The target is a DNA-deoxyinosine glycosylase from Cohnella, or possibly one domain of it: MSVQSFPPVVDERSRILILGSMPGTASLRIQQYYGNPRNHLWAILYGLFADRPPDAGYEDRIAFARSQGIALWDTIAQCEREGSLDSDIRDVVPNDIPGLLRQYPRVKTIVCNGAKSHAELLKHFGHTAEIAERKVLKLPSTSPIPTPKYRGLEERLEAWRIVKEAAET

The starting design is a 74-residue minibinder: SEALYAQIEAMAEAIAAEFKVHHREMIRDELEEDGEDSSDAGVNRLYQKPKGEFEAFLVPMKQWWREFMLERAQ

Predicted complex (target, then binder):
Amino acid sequence: MSVQSFPPVVDERSRILILGSMPGTASLRIQQYYGNPRNHLWAILYGLFADRPPDAGYEDRIAFARSQGIALWDTIAQCEREGSLDSDIRDVVPNDIPGLLRQYPRVKTIVCNGAKSHAELLKHFGHTAEIAERKVLKLPSTSPIPTPKYRGLEERLEAWRIVKEAAET
Amino acid sequence: SEALYAQIEAMAEAIAAEFKVHHREMIRDELEEDGEDSSDAGVNRLYQKPKGEFEAFLVPMKQWWREFMLERAQ
């Protein structure tokens, strides 16, 4: 099944680009970045920049991210995915990350939300000047799945604190 | 309706399967970060304990998804 990721959330004040690999099934169903409310991304951003719980409304959460200089996108624009039974993402068409960075030059830091995002970024664009000129951080995925190293929000929030430092505030 | 509930359940199963793939990838990444054996054999050895915890995570996750989607459908 062919799946397509979302348009970027970005404007001329964006300083940090957070990249996933491809939206999960829940996010695609409801057409929202990190739409599964158990995903830690929104709780992390609000914890880092406002010390409060996320706004209930999606458009308010997007506005909040923008207000903090946070852009959102994914490394994969389109791919073939066989729903729940396929661990493989095939026939990847990447998003033009270097093009976005040329258009929004105040983005100085790229945050890869998880290892897949980081691997896809480097595979397609690791050789480019646009990527070489910027700080690239690989951070633990904000997925709600408990792992030995990252059991919940607290462990992930601690690993993501470098994002607040990167925002230069 | 029965069709709505069937659709919600099918998506819960799809999300669970998606999480299974992501779980193994996350375990591999953590092994790599620690300089451990991140081959399939290494992941399989570590995965036995996290697999049980992951399966326990799936039950409330699928239930949460069902409730979330039913609420939005009303």

The site is mostly loops. Target residues Pro144, Ile145, Pro146, Thr147 and Pro148 form a largely nonpolar stretch, with Lys138, Lys149 and Arg151 nearby. Another patch runs from a helix bearing Thr25, Ala26, Arg29 and Ile30 into a loop bearing Asn36, Pro37 and Arg38. The binder meets these surfaces with two helices.

Each candidate is made from the running best and compared with it. All structures, and all judgments of whether binding rises, falls or holds, are computed rather than measured.

## Candidate 1: W64L

Our calculations indicate that W64L strongly disfavors complex formation. Trp64, on the binder's second helix, rests against target Pro37, and with leucine there the binder cannot be placed reliably. The smaller side chain may give up that contact without offering another in return. The starting design remains the running best.

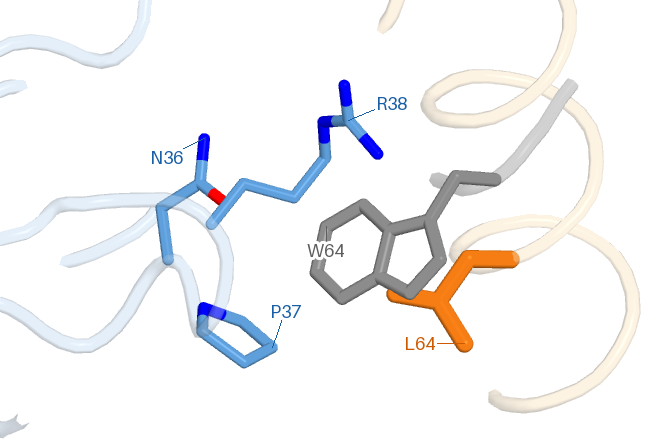
W64L overlaid on the earlier design's pose, with the old side chain in gray, the new one in orange, and target Asn36, Pro37 and Arg38 in blue. Throughout, dashed lines are the polar contacts of just the one model drawn; the text follows the consensus of the predictions, so the two can differ.

## Candidate 2: F19I

Incorporating F19I is predicted to reduce affinity. Phe19, on the binder's first helix, covers target Pro144 and Ile145, while isoleucine reaches only Ile145. Binder Glu18 also loses its hydrogen bond to the backbone of target Thr25, though the second helix picks up some packing. A flat ring probably fits against the proline better than a short, branched side chain does. Phe19 stays.

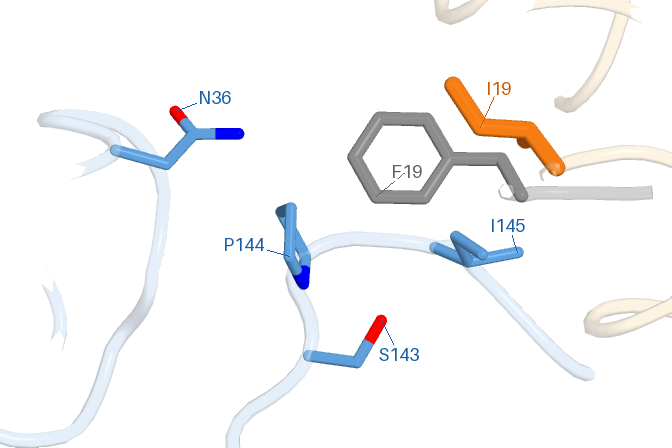
F19I beside target Pro144 and Ile145.

## Candidate 3: F68S

Under F68S, predicted affinity for the target drops sharply. Phe68, late in the binder's second helix, lies against target Ile30, and the serine variant yields no trustworthy model of the complex. Serine is small and polar, so it likely leaves this hydrophobic spot uncovered. The mutation is dropped.

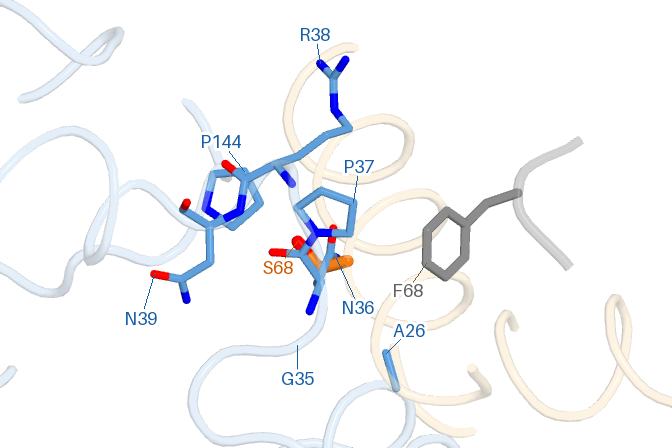
F68S overlaid on the earlier design's pose, with target residues including Ala26, Asn36 and Pro37.

## Candidate 4: M11D

Our calculations indicate that M11D strongly favors complex formation. Met11, on the binder's first helix, only grazes target Thr25 and Arg29. Aspartate sits against Thr25 and forms a salt bridge with Arg29. Its neighbors join in: binder Gln7 hydrogen-bonds to Arg29, and binder Ala14 meets Thr25. A short acid seems to suit this polar, positively charged edge. This candidate becomes the running best.

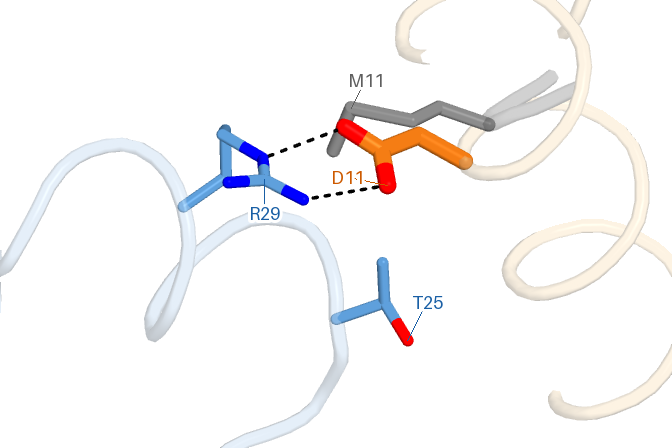
M11D with target Thr25 and Arg29.

## Candidate 5: A17K and M61F

Incorporating A17K and M61F is expected to leave affinity about the same. On the binder's first helix, position 17 hardly reaches target Ser84 as either alanine or lysine. On the second, Met61 has no consistent contact in the running best, while phenylalanine leans on target Asn36 and Arg38. The added packing brings no evident net benefit, and neither mutation is kept.

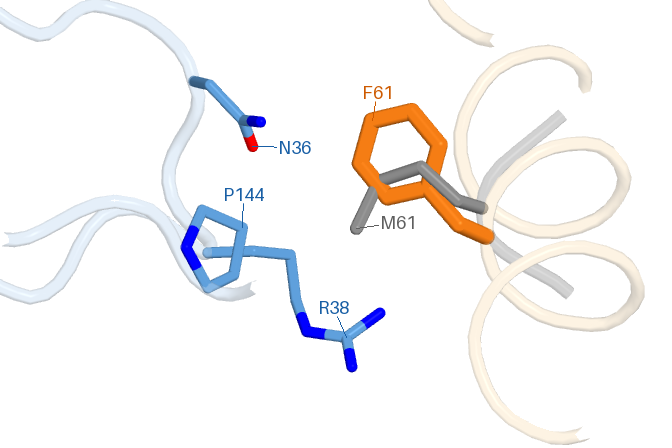
M61F with target Asn36, Arg38 and Pro144.

## Candidate 6: P50E

Under P50E, computed affinity goes up. Pro50, on the binder's second helix, touches target Pro148. Glutamate preserves that contact and adds a salt bridge to target Arg151. The charge may help, but so may simply replacing proline, which lacks the backbone hydrogen that helices use for bonding. P50E joins M11D in the running best.

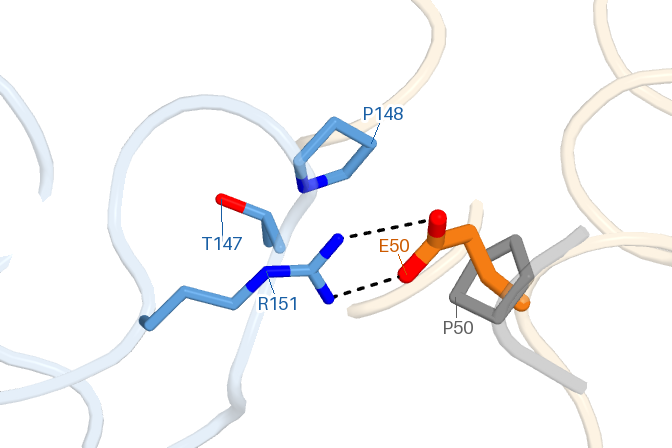
P50E with target Thr147, Pro148 and Arg151.

## Candidate 7: E25G

Our calculations indicate that E25G is neutral toward complex formation. Neither glutamate nor glycine at this position on the binder's first helix holds a contact with the target, which may explain the tolerance. Binder His22 slips off target Ile145 at no apparent cost. The running best is unchanged.

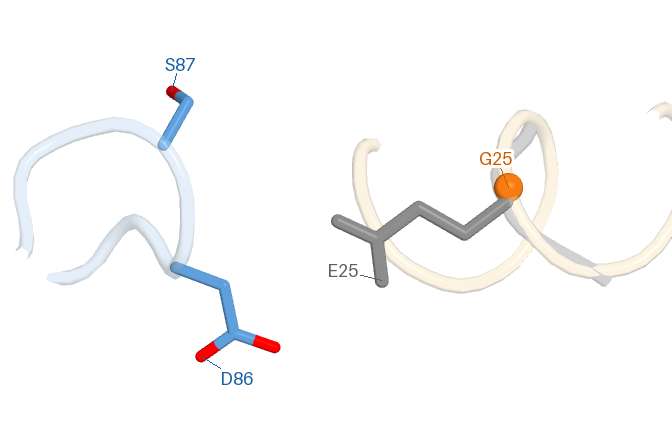
E25G with target Asp86 and Ser87.

## Candidate 8: D11T

Incorporating D11T is predicted to lower affinity. Threonine hydrogen-bonds to target Arg29, but lacks the aspartate's salt bridge and its contact with target Thr25. Binder Gln7, Ala14 and Met69 also lose packing, and a new salt bridge from binder Glu18 to target Arg81 does not make up the difference. Position 11 appears to need a negative charge, beyond mere polarity. Asp11 stays.

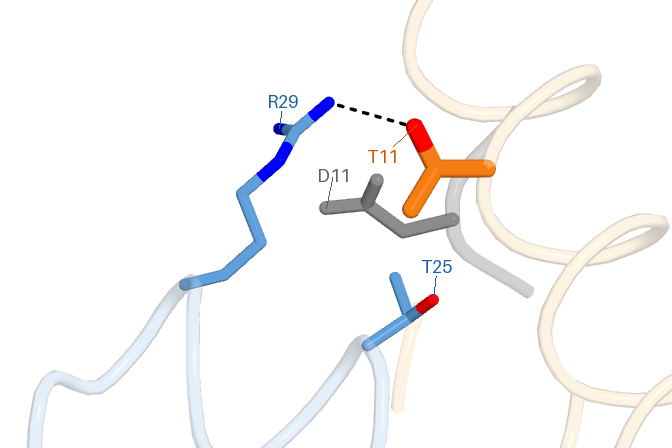
D11T beside target Thr25 and Arg29.

## Candidate 9: A17W

Under A17W, modelled affinity holds steady. Binder Ala17 only brushes target Leu85, whereas tryptophan hydrogen-bonds to its backbone and lies across both it and Asp86. Meanwhile, binder Trp64 loses touch with target Asn36. The richer contacts might suggest a gain, so they do not explain the flat result. Ala17 is retained.

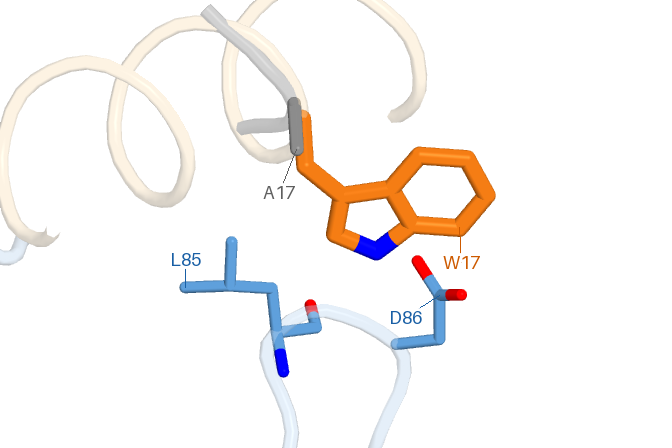
A17W with target Leu85 and Asp86.

## Candidate 10: I27L and W64D

Our calculations indicate that I27L and W64D together favor complex formation. On the binder's first helix, Ile27 has no lasting contact, while leucine reaches target Thr147 and Pro148. On the second, aspartate trades the tryptophan's packing against target Asn36, Pro37 and Arg38 for a salt bridge to Arg38. Binder Pro60 and Met61 also settle against that arginine.

Unlike leucine at position 64, aspartate may replace the lost ring with a useful interaction. The background has changed since W64L, however, and neither new mutation is tested alone, so the credit cannot be divided. Both enter the running best.

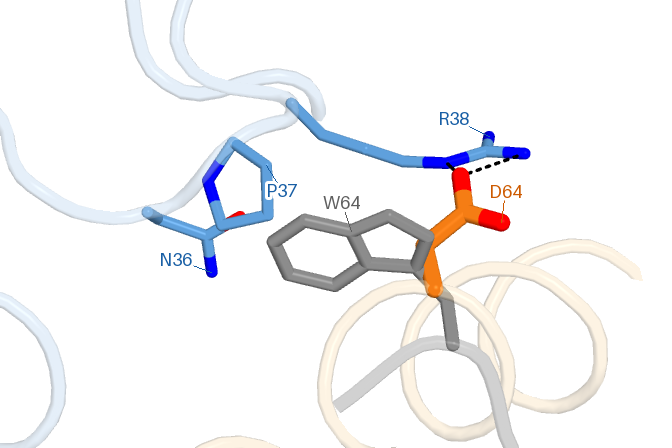
W64D with target Asn36, Pro37 and Arg38.

## Candidate 11: F19Y and R72A

Incorporating F19Y and R72A is not expected to alter affinity appreciably. Binder Tyr19 keeps the ring against target Pro144 and Ile145 and adds a hydrogen bond to target Asn36. On the binder's second helix, Ala72 gives up the arginine's contact with target Ile30, and Met61 leaves target Arg38. The effects may be small or may cancel. Neither mutation is carried forward.

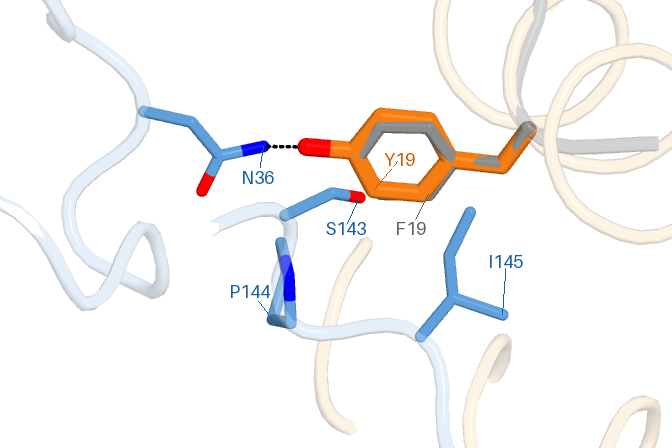
F19Y with target Asn36, Pro144 and Ile145.

## Candidate 12: F19W and H23Y

Under F19W and H23Y, predicted affinity goes down. Both larger rings keep the old contacts, with binder Trp19 additionally reaching target Asn36 and binder Tyr23 reaching past target Ile145 to Thr147. Yet binder Leu27 and Glu30 lose their packing against Thr147, and binder Glu33 loses its salt bridge to target Lys138. The extra bulk may displace these neighbors, though neither mutation can be singled out. Both are dropped.

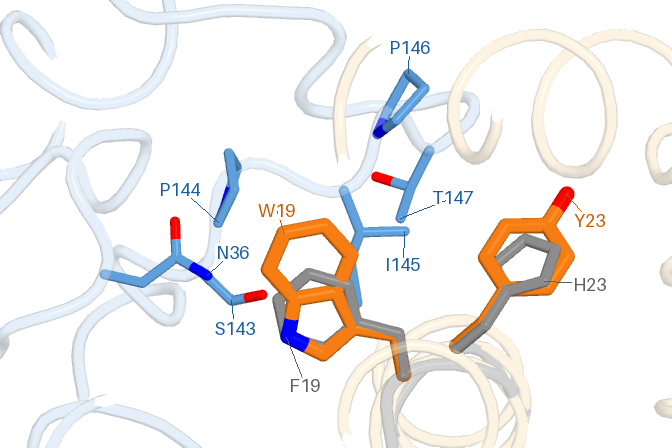
F19W and H23Y with target Asn36 and the loop from Ser143 to Thr147.

## Candidate 13: E18K

Our calculations indicate that E18K disfavors complex formation. Glu18, on the binder's first helix, nestles against target Gly24 and Thr25, hydrogen-bonding to both the backbone and side chain of Thr25. Lysine keeps a bond to Thr25 and pairs with target Asp86, but loses the backbone bond and brings positive charge close to target Arg81. The salt bridge from binder Asp11 to target Arg29 also disappears. These costs probably outweigh the new pairing, and Glu18 stays.

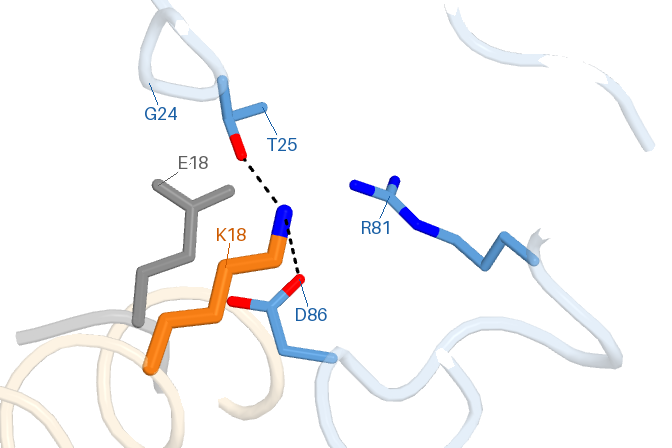
E18K with target Gly24, Thr25, Arg81 and Asp86.

## Candidate 14: E50S and E53A

Incorporating E50S and E53A is predicted to make little difference to affinity. Both second-helix positions lose their salt bridges to target Arg151. Binder Ser50 still touches target Pro148, while Ala53 retains little of the glutamate's contact with target Pro146 and Arg151. The bridges thus look dispensable, suggesting that P50E helps mainly by removing proline. The running best keeps both glutamates.

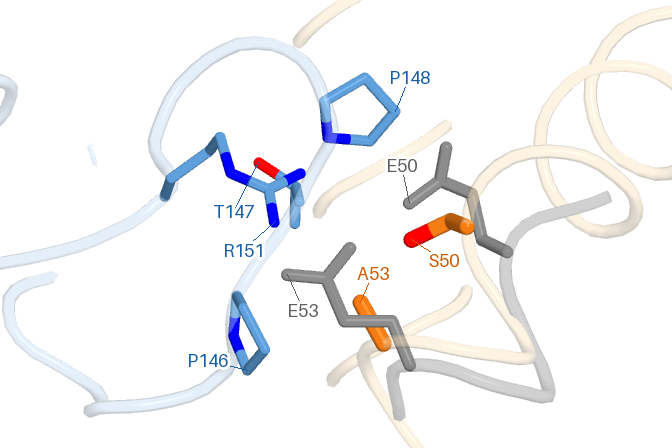
E50S and E53A with target Pro146, Pro148 and Arg151.

## Candidate 15: P60E

Under P60E, computed affinity stays level. On the binder's second helix, the proline's packing against target Arg38 gives way to a salt bridge. Binder Asp64 already pairs with that arginine, so another acid may add little, and removing a proline evidently does not help everywhere. Pro60 remains.

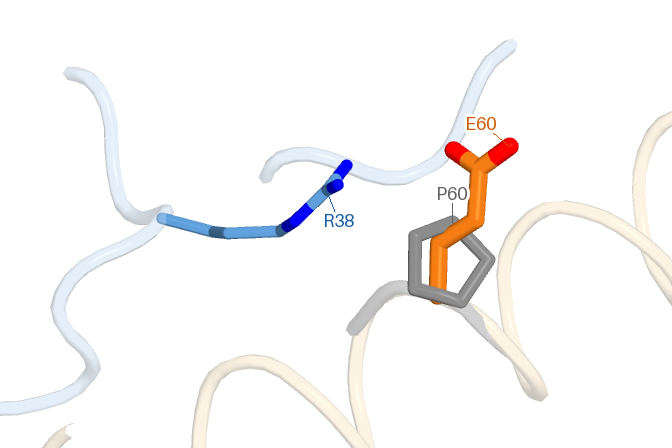
P60E beside target Arg38.

## The overall best

The best design is candidate 10, which carries M11D, I27L, P50E and W64D and is predicted to bind far better than the start.

Its sequence is: SEALYAQIEADAEAIAAEFKVHHREMLRDELEEDGEDSSDAGVNRLYQKEKGEFEAFLVPMKQDWREFMLERAQ

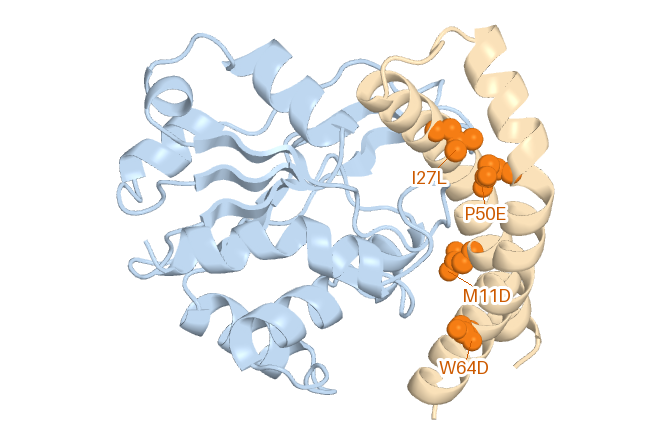
The whole final complex, with the target in pale blue, the binder in pale orange, and side chains that differ from the start as orange spheres.

## What this target wants

The predictions favor nonpolar cover for the target loop from Pro144 to Pro148, supplied here by binder Phe19, Met26, Leu27, Phe54 and Phe57. Position 19 seems best served by a ring about the size of phenylalanine or tyrosine. They also favor a large hydrophobic side chain at binder position 68, which joins Trp65 and Met69 around target Ile30 and Pro37.

Around this packing, the predictions favor well-placed acids, most clearly binder Asp11 facing target Arg29 and binder Glu18 at target Thr25. Binder Asp64, facing target Arg38, is favored in combination with Leu27. At binder position 50, glutamate or serine appears preferable to proline.

The changes to avoid, by these predictions, are removing the acid at binder position 11, reversing the charge at 18, shrinking the rings at 19 or 68, putting leucine at 64, and enlarging 19 and 23 together. Extra contacts at positions 17, 60 and 61 bring no computed gain in the candidates tried, so a new contact alone is weak evidence of a better design.